# Side-chain preferences of a minibinder against a RepL domain-containing protein

Target sequence: MSELPESSLIRKTFTIRTMDLPPNVKLTRRSMLRWFALAFGLISEKESRTTVLDVLDALFYLNLSKNSNPTVSEIQSYIKKKHSKNISEKLLHYHLNRMKETDLLIRKNQMYLFNPAPLAERDDLKASFNHYITKNISSTLTHLEEVFFELASSYKK

Starting binder sequence: GFEDELERLKDAELQITYLRSKDPDPEDFEEIERLYNTAKRFFNRAIRENGGISMTEEDAEEFSRLIDEAFDAIWSAIVRIYIKERRRRQ

Co-folded model of the target and the binder:
């Protein structure tokens, strides 16, 4: 219930797991999707369902392979056609909202697309990831280190 | 259709080929091959019995269960080898 005043300083919350990357992960699209989802906190270690992977597959395929910005209905249709699954709108919105919290995914005019970095092409996802994820984490780590060192210094005298 | 199921079989084949190159425990590998072959035989039968074009929803669900069991075994074996190799490097 109560909220720390300092909470207003929070800009984004990322979940990132430090994970090894065995060579076999990159052998298949499905293993890369699973590794990415686990590392980026889109599934938990105890998650046995793979629905988020089907949503990720739909987003990557429709955005990059078909150069389109799908609606919820189009994502549902893709998953039914490709994966023979009927995903509910409720579950689909849950996954899409979690992805939107990262800023890598945005919703525009009821359609979903990967968020392009400023001045970059819509399909330059390396630029997008660097701009929205890597830059923010790096800045936060720098500040964390500064505060940690100042704390340590304050206790030495 | 059956595009997703075929892709999963191909993915499993690639992971099994990788695992074979890492000199896996023979008993682990035999179990993995058994599980994979069970899933593959089911796939071929399910498609054949449905005109060679698609798989029923019931059969797709059963195939998913079978191939997932194979993947769990494959991943378990690969991770065990990876962890052992990582520890030797340190």
């Amino acid at each position: 219930m109560s909220e720390l005043p300092e909470s207003s300083l929070i800009r984004k919350t990322f979940t990132i797991r430090t994970m090894d990357l065995p060579p076999n992960v990159k052998l298949t699209r499905r293993s890369m999707l699973r590794w990415f989802a686990l590392a980026f906190g889109l599934i938990s270690e105890k998650e046995s369902r793979t629905t988020v992977l089907d949503v990720l597959d739909a987003l990557f395929y429709l955005n990059l392979s078909k150069n389109s910005n799908p609606t919820v209905s189009e994502i549902q249709s893709y998953i039914k056609k490709k994966h023979s699954k009927n995903i509910s709108e409720k579950l689909l919105h849950y996954h899409l909202n979690r992805m939107k919290e990262t800023d890598l995914l945005i919703r525009k005019n009821q359609m979903y697309l990967f968020n392009p970095a400023p001045l970059a092409e819509r399909d330059d996802l390396k630029a997008s990831f660097n701009h929205y994820i890597t830059k923010n984490i790096s800045s936060t780590l720098t500040h964390l280190e500064e505060v940690f060192f100042e704390l340590a210094s304050s206790y030495k005298k | 259709g059956f595009e997703d199921e075929l892709e999963r079989l191909k993915d499993a084949e690639l992971q099994i080929t990788y695992l074979r190159s890492k000199d896996p425990d023979p008993e682990d590998f035999e179990e993995i091959e058994r599980l994979y072959n069970t899933a593959k035989r089911f796939f071929n039968r399910a498609i054949r019995e449905n005109g060679g074009i698609s798989m029923t929803e019931e059969d797709a669900e059963e195939f998913s269960r079978l191939i997932d069991e194979a993947f769990d075994a494959i991943w378990s074996a690969i991770v065990r080898i990876y962890i052992k190799e990582r520890r030797r490097r340190q």

The target was a plasmid replication protein RepL domain-containing protein from Candidatus Diapherotrites, possibly represented here by a single domain. The 90-residue minibinder met it with helices 1 and 3. The site comprised two stretches of the target: one from D20 to R34, with mixed polar and nonpolar side chains, and a lysine-rich one from K80 to N86, where a helix ran into a loop.

All structures and binding outcomes came from computational models rather than measurements. Each trial mutated the working design, meaning the best variant up to that point, and was compared with it. Mutations always refer to the binder.

## Charged pairs at the ends of the site

Trial 1 made E7D in helix 1, where E7 formed a salt bridge with target K82. Predicted binding was essentially unchanged, and the mutation was not kept. The aspartate, one methylene shorter, only grazed target K82. This suggested that the salt bridge contributed little, or that a nearby negative charge was enough.

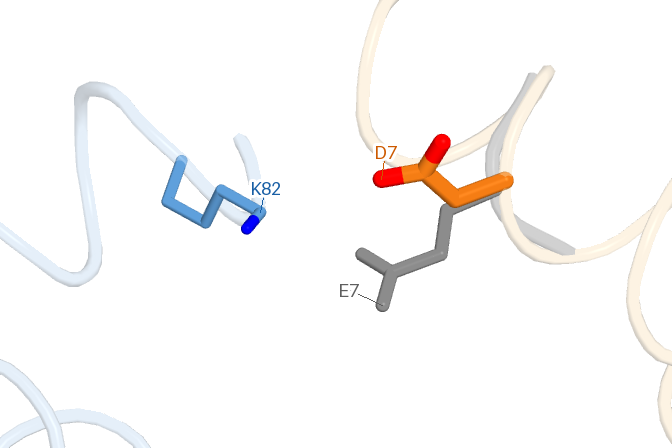
E7D beside target K82, with the old side chain in gray, the new one in orange and the target in blue. Only one of the repeated predictions is pictured each time, with dashes for its possible hydrogen bonds; the text follows the consensus of the predictions, so the two can differ.

Trial 2 made R86Q in helix 3, replacing an arginine that paired with target D20. The variant was neither a better nor a poorer predicted binder, so R86 stayed. The glutamine had no persistent contact with the target. This ion pair also appeared dispensable, perhaps because its attraction was offset by the cost of drawing the charges out of water.

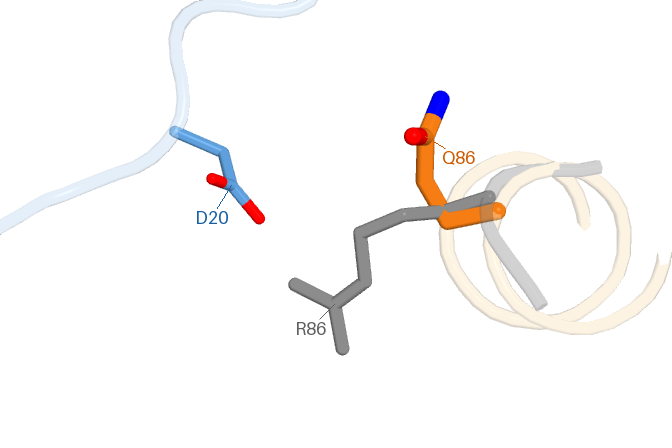
R86Q and target D20.

## The surface around target N24 and T28

Trial 3 combined D11E in helix 1 with I78E in helix 3. Binder D11 rested against target T28, and I78 against target N24. The pair was predicted to weaken binding severely and was discarded. The variant could not be placed reliably on the target, leaving its contacts unknown. A longer side chain at position 11 may have crowded the interface, or a carboxylate at 78 may have been partly buried without a partner.

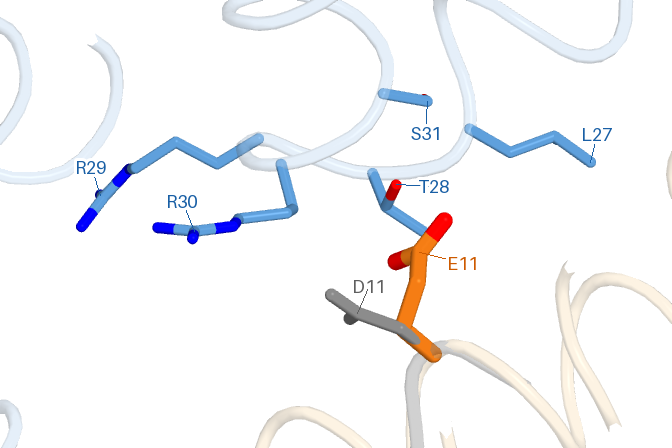
D11E, overlaid on the earlier design's pose, with target L27, T28, R29, R30 and S31.

Trial 4 put smaller residues at the same contacts with target T28 and N24, using D11S and I78T. This variant was a far poorer predicted binder, and the starting design was retained. No dependable binding mode emerged. Both changes could have loosened the packing, and the serine also removed a negative charge near target R29 and R30. Neither this trial nor the previous one separated the two positions.

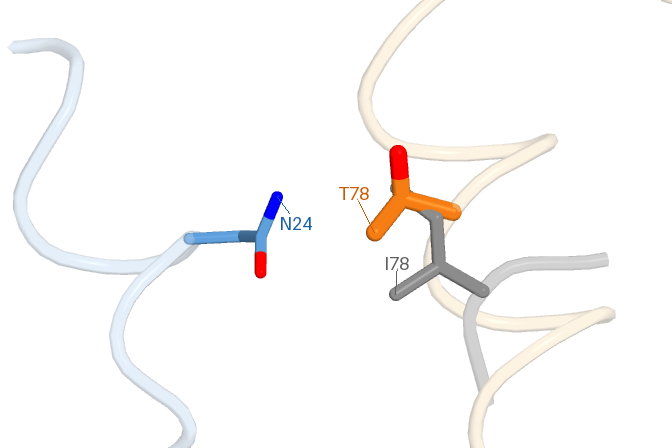
I78T next to target N24.

Trial 5 made Q15L in helix 1. Binder Q15 hydrogen-bonded to both the backbone and the side chain of target N24. This single mutation was predicted to diminish binding greatly and was dropped. The models gave no trustworthy arrangement of the complex. Leucine is close to glutamine in size but has no polar side-chain atoms, so the amide's hydrogen bonds were probably important in positioning the binder.

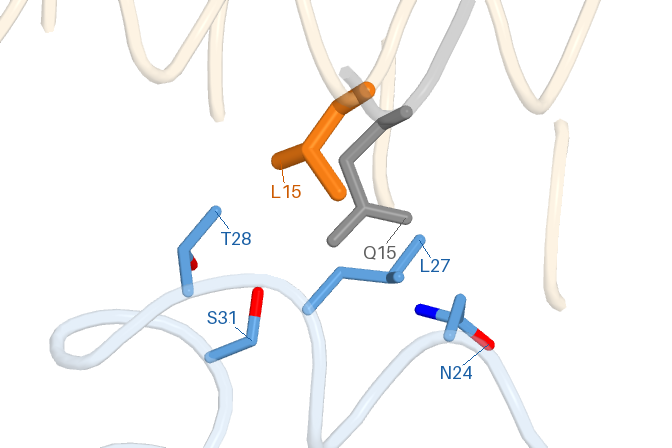
Q15L among target N24, L27, T28 and S31.

## The basic stretch around target K82 and H83

Trial 6 paired F2Y, in the N-terminal loop, with R8K in helix 1. Neither original residue touched the target consistently. Together the mutations were predicted to strengthen binding, and both entered the working design. Binder Y2 still made no lasting contact, but K8 hydrogen-bonded to target H83. Binder D4 exchanged its hydrogen bond to that histidine for a salt bridge with target K82, while Q15 gained packing against target L27 and a hydrogen bond to target T28. The new contacts suggested that helix 1 sat more favorably, although this trial did not isolate either mutation.

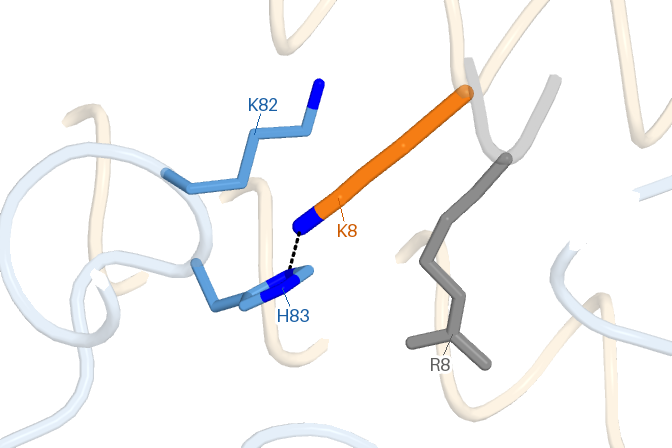
R8K with target K82 and H83.

Trial 7 introduced D4V and E7M. Both acidic residues formed salt bridges with target K82, and D4 also lay against it. The result was a poorer predicted binder and was set aside. V4 still touched target K82, whereas M7 had no stable partner. Binder W75 gained contact with target S31, but the hydrogen bonds from binder K8 and S64 to target H83 disappeared, as did the salt bridge from binder D68 to target K85. Given the tolerance of E7D, negative charge in this area may have mattered more than any one ion pair.

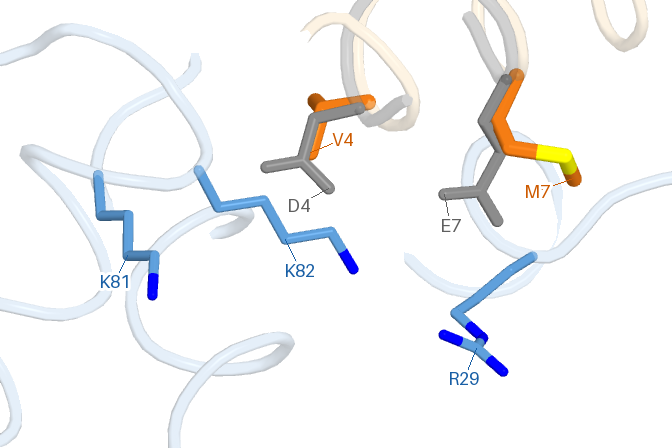
D4V and E7M with target R29, K81 and K82.

Trial 8 combined K8H with E57A in helix 3. Binder K8 hydrogen-bonded to target H83, and E57 lay along target K80 in a salt bridge. The mutations were predicted to weaken binding and were not carried forward. H8 only brushed target H83, and A57 scarcely reached target S84. Binder E61 lost its contacts with target K80 and S84, and binder S64 lost its hydrogen bond to the backbone of target H83, although W75 again picked up target S31. Both helices seemed to have loosened their hold on the basic stretch, and either mutation could have been responsible.

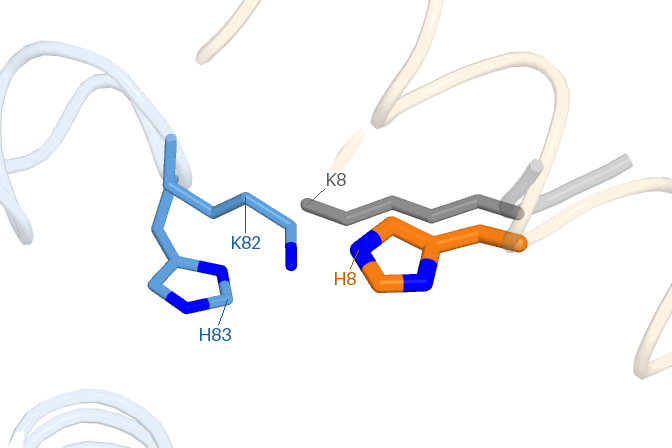
K8H with target K82 and H83.

## Packing along helices 1 and 3

Trial 9 changed two aromatic residues of helix 3 through W75L and Y82M. Binder W75 sat against target V25 and R34, and Y82 against target D20 and P22. Binding was predicted to weaken sharply, so the working design stood. The complex was too uncertain for new contacts to be assigned. Leucine and methionine remain hydrophobic, which suggested that at least one position needed the broad face or polar group of its original side chain.

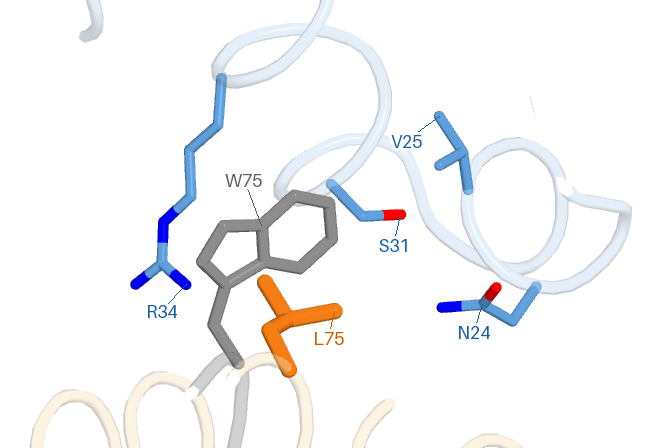
W75L with target N24, V25, S31 and R34.

Trial 10 made L14I and W75Y. Binder L14, in helix 1, touched target T28, while W75 contacted target V25 and R34. This pair was predicted to boost binding and was adopted. I14 reached both L27 and T28 of the target, and Y75 settled against target S31 and R34. Binder Q15 gave up its packing with target L27. The branched isoleucine may have fitted that surface better, and tyrosine may have preserved aromatic packing with less bulk, but their separate contributions were unknown.

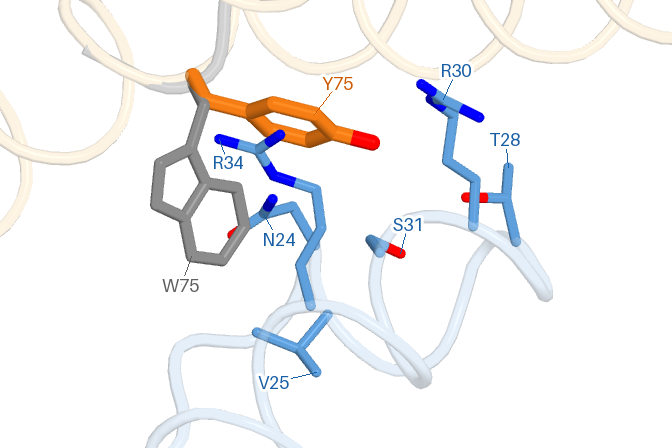
W75Y with target N24, V25, T28, R30, S31 and R34.

Trial 11 placed D4W and K8Y in helix 1. In the working design, D4 leaned on target K82, and K8 hydrogen-bonded to target H83 while lying near the like charge of target R30. Predicted binding stayed about level, and neither mutation was kept. W4 packed against target K82 and H83 and hydrogen-bonded to the K82 backbone. Y8 hydrogen-bonded to target R30 and H83 and rested on the arginine. In helix 3, however, E61 lost its contacts with target K80 and S84, and D68 lost its salt bridge with target K85. Gains on one helix plausibly cancelled losses on the other.

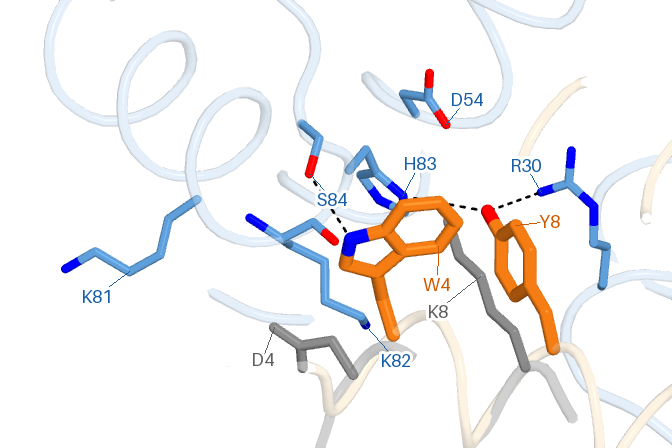
D4W and K8Y with target R30, D54, K81, K82, H83 and S84.

Trial 12 combined Y18D in helix 1 with P26E in helix 2. Binder Y18 covered target P23, N24 and L27, whereas P26 had no regular contact with the target. The variant was a much poorer predicted binder and was rejected. It had no well-defined position on the target. Replacing a ring with a short, charged group beside proline and leucine was a likely cause, although an indirect effect of P26E could not be excluded.

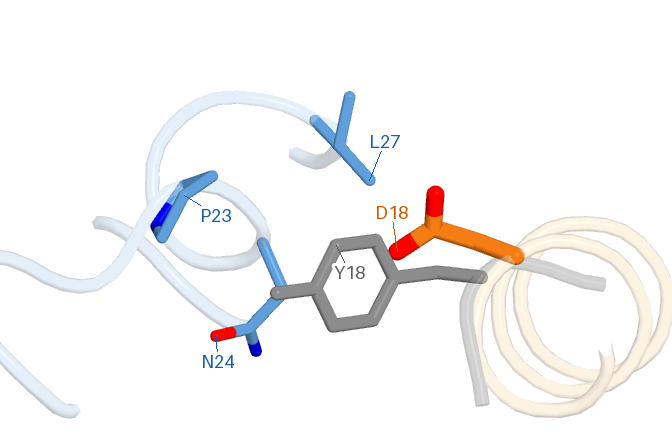
Y18D, overlaid on the earlier design's pose, with target P23, N24 and L27.

Trial 13 made A60I and Y75R, both in helix 3. Binder A60 was in marginal contact with target S84, and Y75 lay against target S31 and R34. These mutations were predicted to diminish binding substantially and were discarded. No reliable complex was obtained. An arginine at 75 could have been repelled by target R30 and R34, and an isoleucine at 60 may have been too bulky to sit beside the target loop.

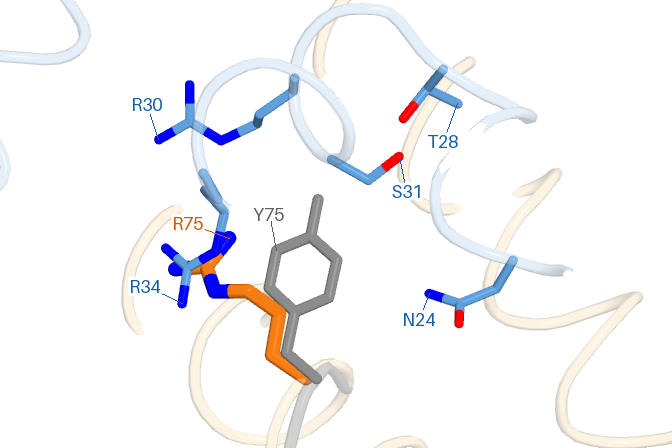
Y75R, overlaid on the earlier design's pose, with target N24, T28, R30, S31 and R34.

## Positions facing target N24 and H83

Trial 14 made I78N alone, at the helix 3 position that abutted target N24. The mutation was predicted to strengthen binding and joined the working design. N78 kept that contact. Elsewhere, binder D4 gained a salt bridge with target K81, K8 a hydrogen bond to the backbone of target K82, and Q15 packing against target T28, while binder D72 lost a salt bridge with target R34. A neutral amide may have suited its polar neighbor better than isoleucine did, though the local contact did not explain the gain. Position 78 evidently accepted a polar residue, which raised suspicion of the D11 mutations in trials 3 and 4 without clearing I78E or I78T.

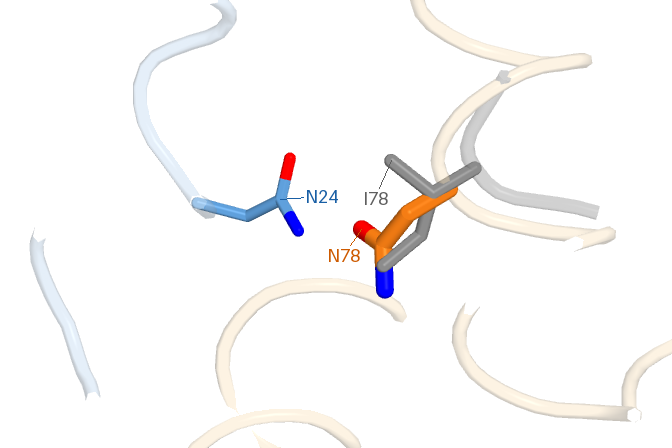
I78N next to target N24.

Trial 15 made K8R, restoring the starting residue where K8 now hydrogen-bonded to target H83 and the backbone of target K82. Although it conserved the charge, the mutation was predicted to weaken binding greatly, and K8 was retained. The variant's placement was too uncertain to interpret. The larger guanidinium group may have fitted poorly between target H83 and the positively charged target R30. Size alone seemed an insufficient explanation, since tyrosine had been tolerated alongside D4W. The result supported a role for R8K in trial 6.

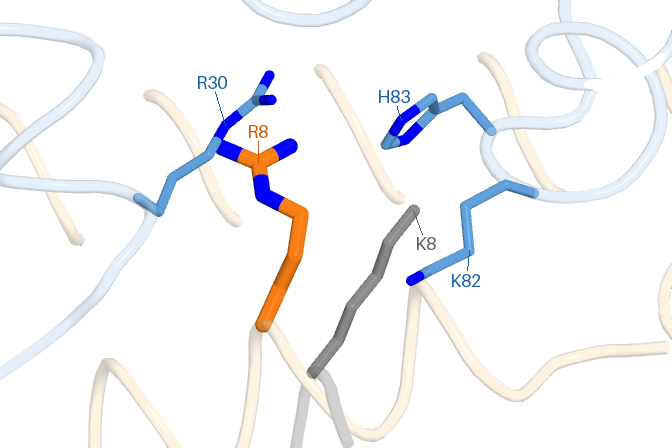
K8R with target R30, K82 and H83.

## The whole interface

The best design was that of trial 14, carrying F2Y, R8K, L14I, W75Y and I78N. It was a far better predicted binder than the starting design, and its interface was modelled with confidence.

Final binder sequence: GYEDELEKLKDAEIQITYLRSKDPDPEDFEEIERLYNTAKRFFNRAIRENGGISMTEEDAEEFSRLIDEAFDAIYSANVRIYIKERRRRQ

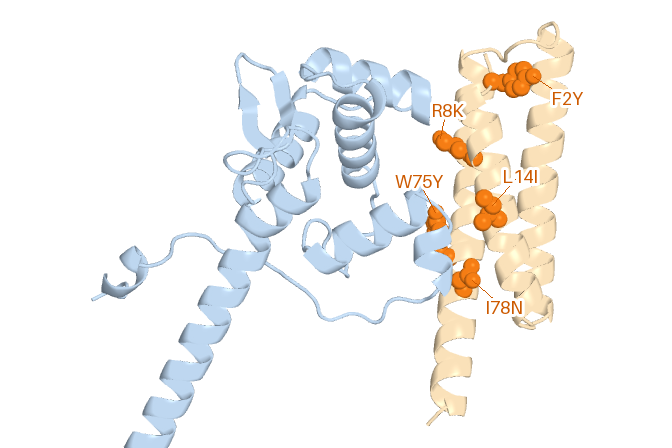
The final complex, with the target in pale blue, the binder in pale orange and the side chains that differ from the start as orange spheres.

Against target D20 to R34, the predictions favored a polar center flanked by close packing. Binder Q15 had the clearest support, and its amide ultimately hydrogen-bonded to target N24, T28 and S31. Asparagine was preferred to isoleucine at binder position 78. On the less direct evidence of paired mutations, the predictions favored aspartate at 11, isoleucine at 14 and tyrosines at 18, 75 and 82.

Against the lysine-rich stretch, they favored lysine at binder position 8, reaching target K82 and H83, together with an acidic surface. Binder D4, E7, E57, E61 and D68 paired with target lysines, while binder A60 and S64 hydrogen-bonded to target S84 and H83, respectively. The salt bridges from binder positions 7 and 86 each appeared dispensable.

The changes that the predictions most clearly disfavored were leucine at binder position 15 and arginine at 8. Paired mutations also argued against stripping acidic residues from opposite the target's lysines, altering D11, replacing the rings at 18, 75 and 82, or combining bulk at 60 with a positive charge at 75.